The target is a bacterial DUF6504 domain-containing protein.

Target sequence: MDYEKIDVVCHSGYRANERPVAFVHQGRGWEVREIIDRWCEGSLDSTRPEINYFKVRTQEGRVFLLRYLSLFDAWSVHVP

Starting nanobody, numbered sequentially along the chain: QVQLVESGGGLVQAGGSLRLSCAVSGRISSDDNMGWFRQAPGKEREFVATIILRSDFTLYADSVKGRFTISRDTAKNMVFLQMNSLKIEDTALYYCAVLLSSSGSIYLRAEKYDYWGQGTQVTVSS

Folding the sequences together gives this model.
Amino acid sequence: MDYEKIDVVCHSGYRANERPVAFVHQGRGWEVREIIDRWCEGSLDSTRPEINYFKVRTQEGRVFLLRYLSLFDAWSVHVP
Amino acid sequence: QVQLVESGGGLVQAGGSLRLSCAVSGRISSDDNMGWFRQAPGKEREFVATIILRSDFTLYADSVKGRFTISRDTAKNMVFLQMNSLKIEDTALYYCAVLLSSSGSIYLRAEKYDYWGQGTQVTVSS
Repeated sequence: MDYEKIDVVCHSGYRANERPVAFVHQGRGWEVREIIDRWCEGSLDSTRPEINYFKVRTQEGRVFLLRYLSLFDAWSVHVP
Repeated sequence: QVQLVESGGGLVQAGGSLRLSCAVSGRISSDDNMGWFRQAPGKEREFVATIILRSDFTLYADSVKGRFTISRDTAKNMVFLQMNSLKIEDTALYYCAVLLSSSGSIYLRAEKYDYWGQGTQVTVSS
């Protein structure tokens, strides 16, 4: 699975309540209409960072999978 | 290390237009973001518009969408807010702000912004 770095506009600014509202991918901006699904990966004793996933639908009806790597404060989008 | 000076506020009749300017002194990089916020008396600062400097992508509060336009002049180190079709409820002290970011996260909450100007007053009369 490939991911590309993106810029994300967030509503809350708190990690636990982070809500992406827009993002920029390949020079094009997308406004998020709804979050279809969200989940978190990580382990209690792991050296792996916590990863928060957001499956979003844009105003145009496109579906994207975004992820936030909390250790790096970095957002990316899945590229099929 | 960043200083912001807003200008262009004033008194305008409803339906009129104003153009706000924000002069930025100091170092701004493409990793940083600029925004406009406003504060009416007795209320908290609210988000108006933001521009992502890396991409020039803009986003607006619903209350101003279609009426306000944020833009920038990189050569002059300035950010602008063009305000059209002004309403009485747009009356507020308008602030320019900078969000320093080393990542791709941009926030709409005022408390996340690092540098602020002193504000410029916009008053819309009937």

All structures and binding outcomes here are computed predictions, not experimental measurements.

What does G104M do in the nanobody's CDR3? The calculation disfavors it. Gly104 makes a backbone hydrogen bond with the target's Val8. Methionine keeps that bond and adds packing against Lys5, Ile6 and Trp75, so the contacts alone do not explain the loss.

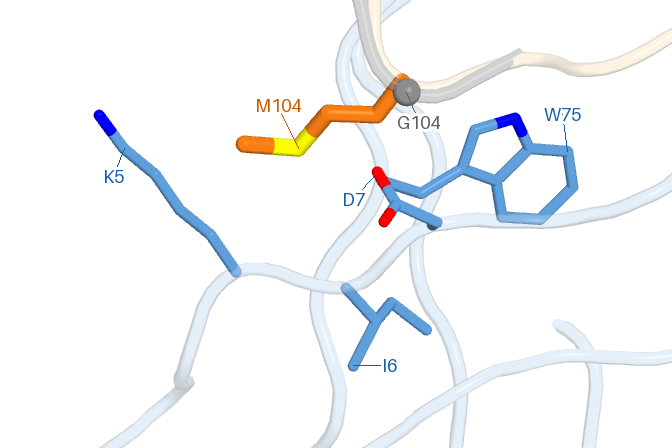
G104M near target Lys5, Ile6 and Trp75, with the old side chain gray, the new one orange and target residues blue. The close-ups each come from a single predicted structure, whose polar contacts are dashed; the text counts only contacts that most of the models share.

How does Y107L, also in CDR3, fare? It is expected to be a much weaker binder. Tyr107 rests against the target's Cys10 and Gly13, while the leucine variant has no reliable modelled pose. Leucine may lack the reach or polar tip this site suits.

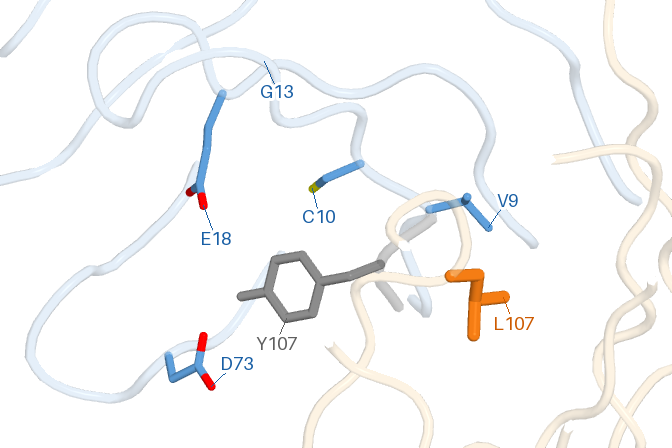
Y107L near target Cys10, Gly13, Glu18 and Asp73.

What about S55N in CDR2? This mutation is disfavored by the calculation. Ser55 only grazes the target's Val24, whereas asparagine packs against it and hydrogen-bonds to Asp7. These added contacts leave the result unexplained.

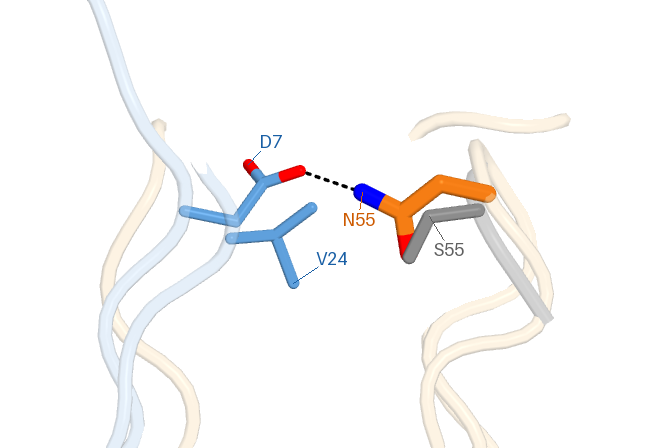
S55N near target Asp7 and Val24.

What happens with F57I in CDR2? A much weaker binder is expected. Phe57 lies on the target's Ala22, Val24 and Gly29, and with isoleucine the complex cannot be modelled confidently. A flat ring probably covers this nonpolar strand surface better than a branched chain.

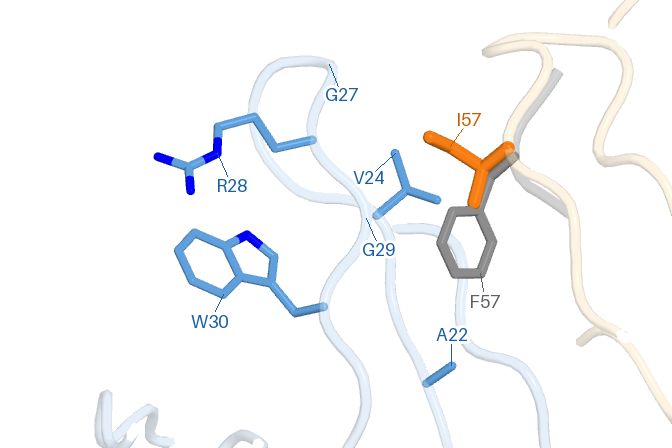
F57I near target Ala22, Val24 and Gly29.

How do I52V and R54L work together in CDR2? The calculation strongly disfavors the pair. Ile52 packs against the target's Asp7, and Arg54 forms a salt bridge with it. The variant, whose pose is uncertain, shortens one side chain and removes the other's charge; either could matter.

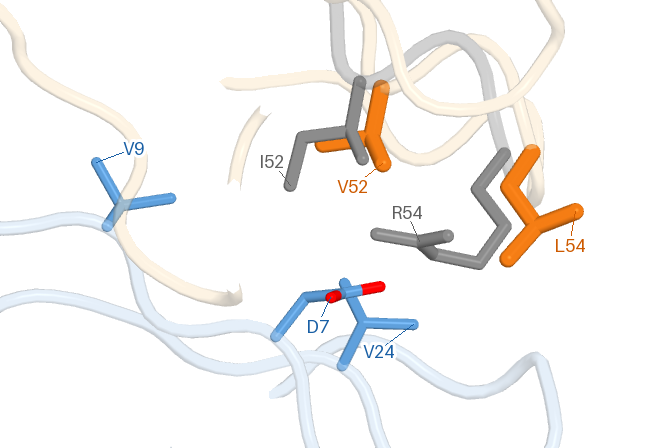
I52V and R54L near target Asp7, Val9 and Val24.

What if R54S in CDR2 accompanies G104L in CDR3? The result is expected to be a weaker binder. No dependable pose emerges. Serine cannot replace the salt bridge to the target's Asp7, and leucine adds bulk where glycine bonds to Val8, but their effects cannot be separated.

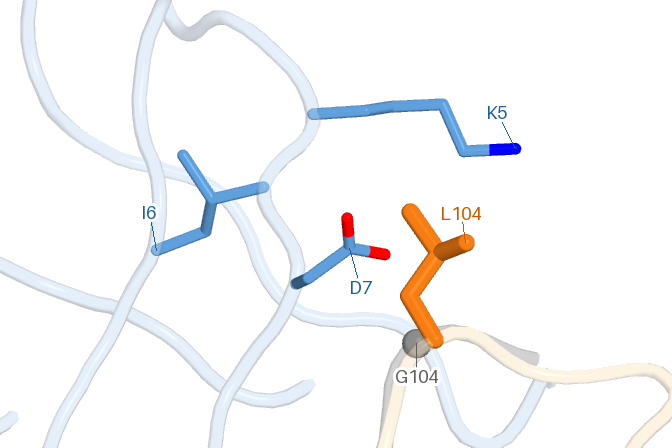
G104L near target Lys5, Ile6 and Asp7.

What does I106L do in CDR3? It is strongly disfavored by the calculation. Ile106 packs along the target's Asp7, Val8 and Val9, pairing its backbone with Val8 and Cys10. Leucine leaves the pose unresolved. Isoleucine's branch near the backbone favors an extended strand, which may suit this pairing.

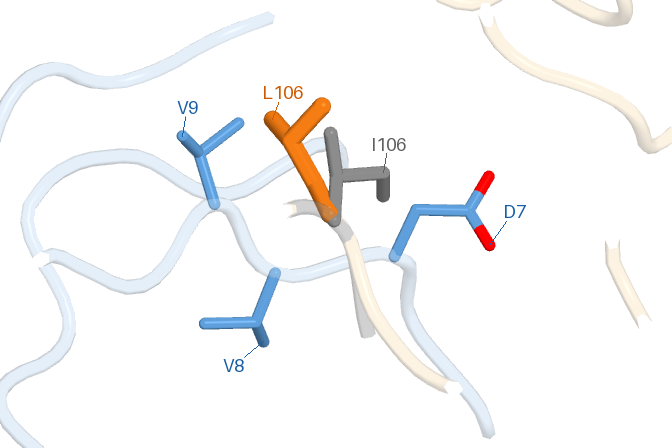
I106L, overlaid on the earlier design's pose, near target Asp7, Val8 and Val9.

How does F57I fare alongside Y107A? This variant is expected to bind far more weakly. It removes the rings lying over the target's Val24 and Cys10, respectively, and cannot be placed reliably. F57I alone already gives a large predicted loss, so alanine's share is unknown.

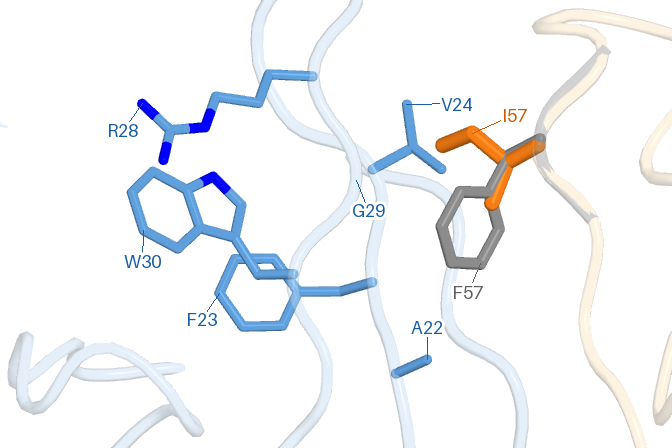
F57I, overlaid on the earlier design's pose, near target Ala22, Val24 and Gly29.

What comes of R54K with S105Y in CDR3? The calculation weighs heavily against them, and the pose is uncertain. Lysine keeps the positive charge that Arg54 offers the target's Asp7, in a different shape. Tyrosine may crowd the site where Ser105 hydrogen-bonds to Asp73 and Trp75, though neither mutation is isolated.

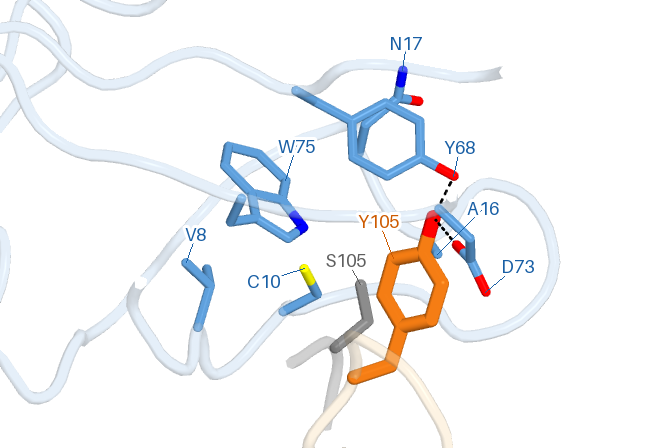
S105Y near target Tyr68, Asp73 and Trp75.

And I106G on its own? The expectation is a much weaker binder. Glycine removes the side chain that packs along the target's Asp7 to Val9, and no trustworthy pose results. Lost packing and a more flexible loop are plausible causes.

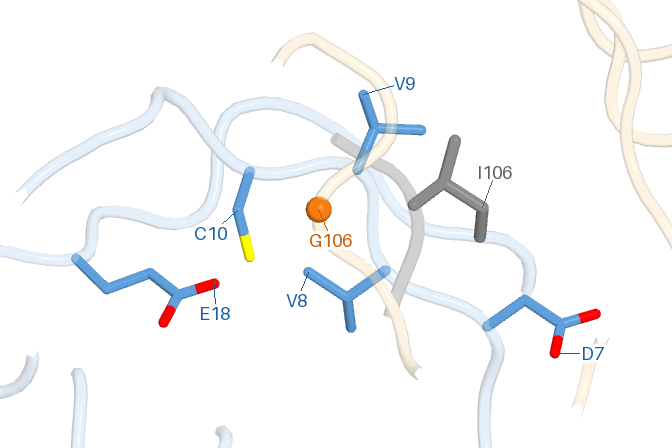
I106G near target Asp7, Val8, Val9 and Cys10.

What does S103N do in CDR3? The calculation favors it, and it becomes the running best. Ser103 packs against the target's Asp73 and hydrogen-bonds to its side chain and backbone. Asparagine instead bonds to Lys5 and the backbone of Phe72.

Meanwhile, the binder's Ser105 gains a hydrogen bond to the backbone of target Asp73, Tyr107 gains one to its side chain, and Leu108 adds packing against target Cys10. The longer amide seems to reach new partners while its neighbors take over Asp73.

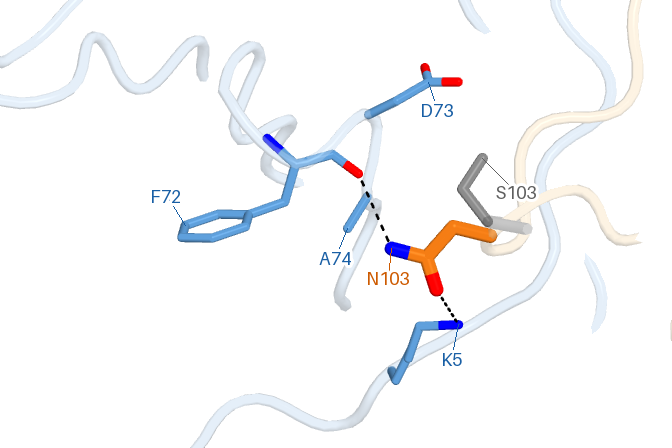
S103N near target Lys5, Phe72 and Asp73.

With Asn103 in place, how do R54T and I106N fare? They are expected to give a much weaker binder, and no pose is convincing. Threonine cannot form the salt bridge to the target's Asp7, while asparagine puts a polar group where isoleucine packs against Val8 and Val9. Both may contribute.

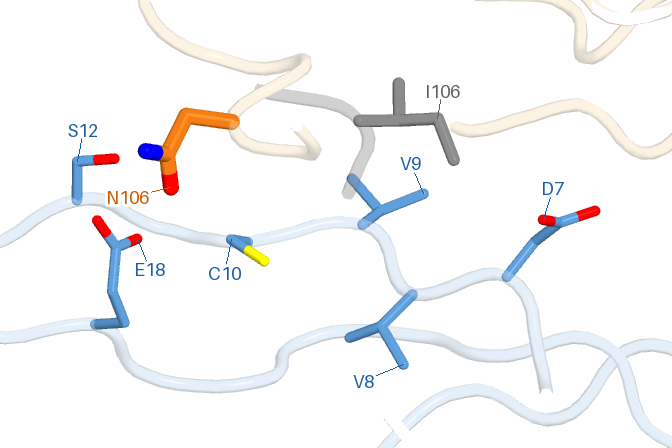
I106N, overlaid on the earlier design's pose, near target Asp7, Val8 and Val9.

What if R54T is paired with S55P? This combination is strongly disfavored by the calculation, which finds no reliable pose. The charge facing the target's Asp7 is gone, and proline may distort CDR2 beside Val24. The round cannot tell these effects apart.

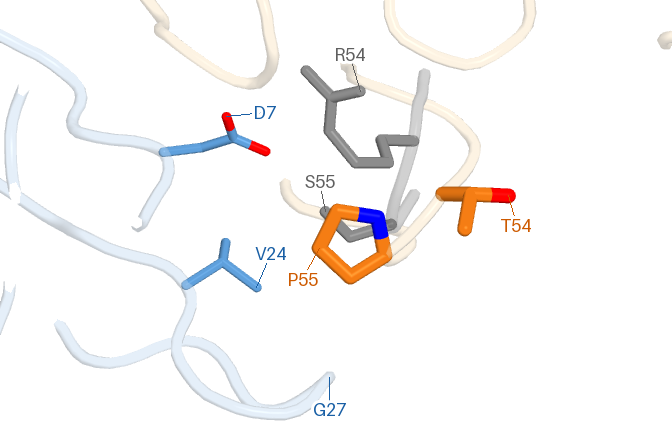
R54T and S55P, overlaid on the earlier design's pose, near target Asp7 and Val24.

How do N103D and S105Q affect the design? Much weaker binding is expected. Asp103 loses the bonds to the target's Lys5 and Phe72 and only brushes Asp73, whose like charge may repel it. Gln105 packs against Cys10 and Trp75 and still bonds to Trp75, but no longer to Asp73. The binder's Ile106 also loses packing on target Asp7 and Val8, and Tyr107 its bond to Asp73, suggesting that the pair unsettles the loop.

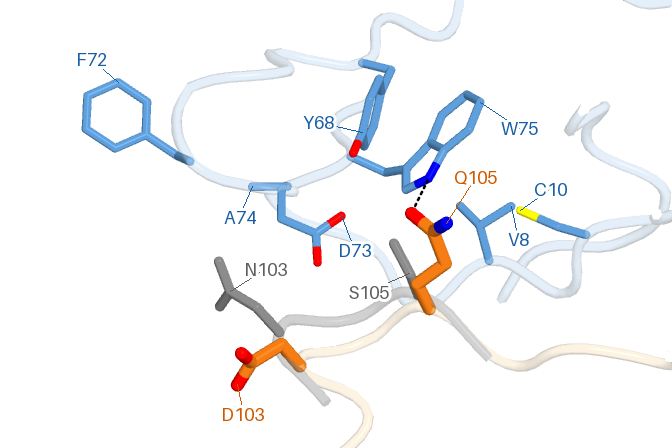
N103D and S105Q near target Phe72, Asp73 and Trp75.

What about S105M with I106G? The calculation disfavors this pair against the running best. Met105 trades serine's hydrogen bonds to the target's Asp73 and Trp75 for packing on Trp75, and Asn103 loses its bonds to Lys5 and Phe72. Gly106 gives up its packing but retains the backbone bonds to Val8 and Cys10, so that pairing can survive without isoleucine. The contacts do not explain why the setback is smaller than with I106G alone in the starting design.

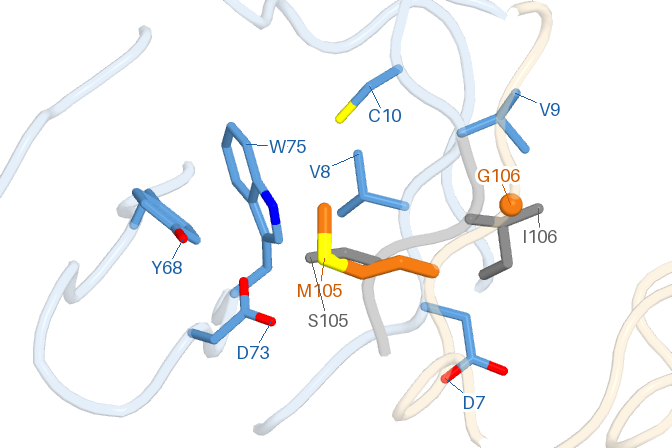
S105M and I106G near target Val8, Cys10, Asp73 and Trp75.

What do Y107R and L108T do in CDR3? This variant is expected to be a stronger binder and becomes the running best. Tyr107 packs against the target's Cys10 and Glu18 and hydrogen-bonds to Asp73. Arginine keeps the Cys10 contact and forms salt bridges with both acidic residues, a likely good match for its long, positive side chain.

Thr108 keeps the backbone bond to the target's Cys10 and exchanges leucine's packing on Val9, Cys10 and His11 for a hydrogen bond to His11. The binder's Thr50 now packs against target Val9, and Arg109 against His11. Neither mutation is tested alone, so the gain belongs to the pair.

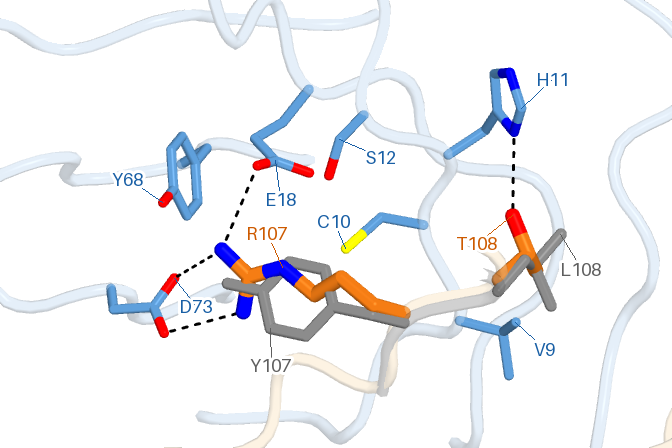
Y107R and L108T near target Cys10, His11, Glu18 and Asp73.

The best design overall carries S103N, Y107R and L108T. It has a confidently modelled interface and is expected to be a much stronger binder than the start.

Final sequence: QVQLVESGGGLVQAGGSLRLSCAVSGRISSDDNMGWFRQAPGKEREFVATIILRSDFTLYADSVKGRFTISRDTAKNMVFLQMNSLKIEDTALYYCAVLLSSNGSIRTRAEKYDYWGQGTQVTVSS

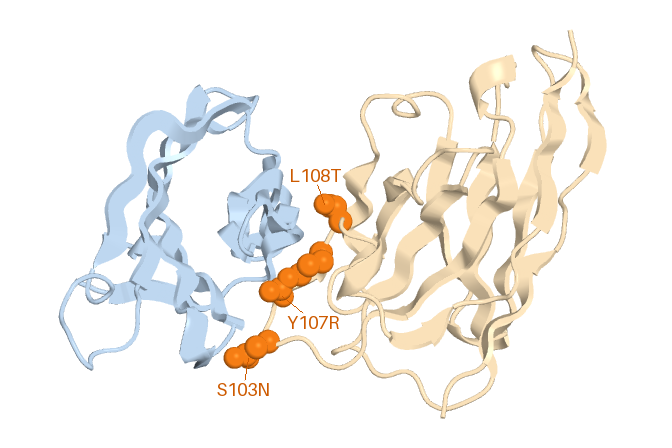
The final complex, with the target pale blue, the binder pale orange and side chains that differ from the start as orange spheres.

For this target, the predictions favor a CDR3 whose backbone pairs with the target's Val8 and Cys10 through positions 104, 106 and 108, with glycine at 104 and isoleucine at 106. Around that strand, they favor polar side chains: asparagine at 103 for the target's Lys5 and Phe72 backbone, a small serine at 105 for Asp73 and Trp75, and, together, arginine at 107 for Glu18 and Asp73 and threonine at 108 for His11.

In CDR2, they favor the aromatic Phe57 over the target's Ala22, Val24 and Gly29. Ile52 and Arg54 at target Asp7 appear worth keeping, though neither is changed alone. The binder's Leu59 on target Val9, Ala22 and Glu31, and the salt bridge from framework Lys65 to Glu31, persist but go untested.

The predictions argue against bulk at binder position 104, asparagine at 55, isoleucine at 57, replacing Ile106, and leucine at 107. Combinations with a larger residue at 105 or an acid at 103 are also disfavored. Extra contacts alone do not ensure stronger predicted binding.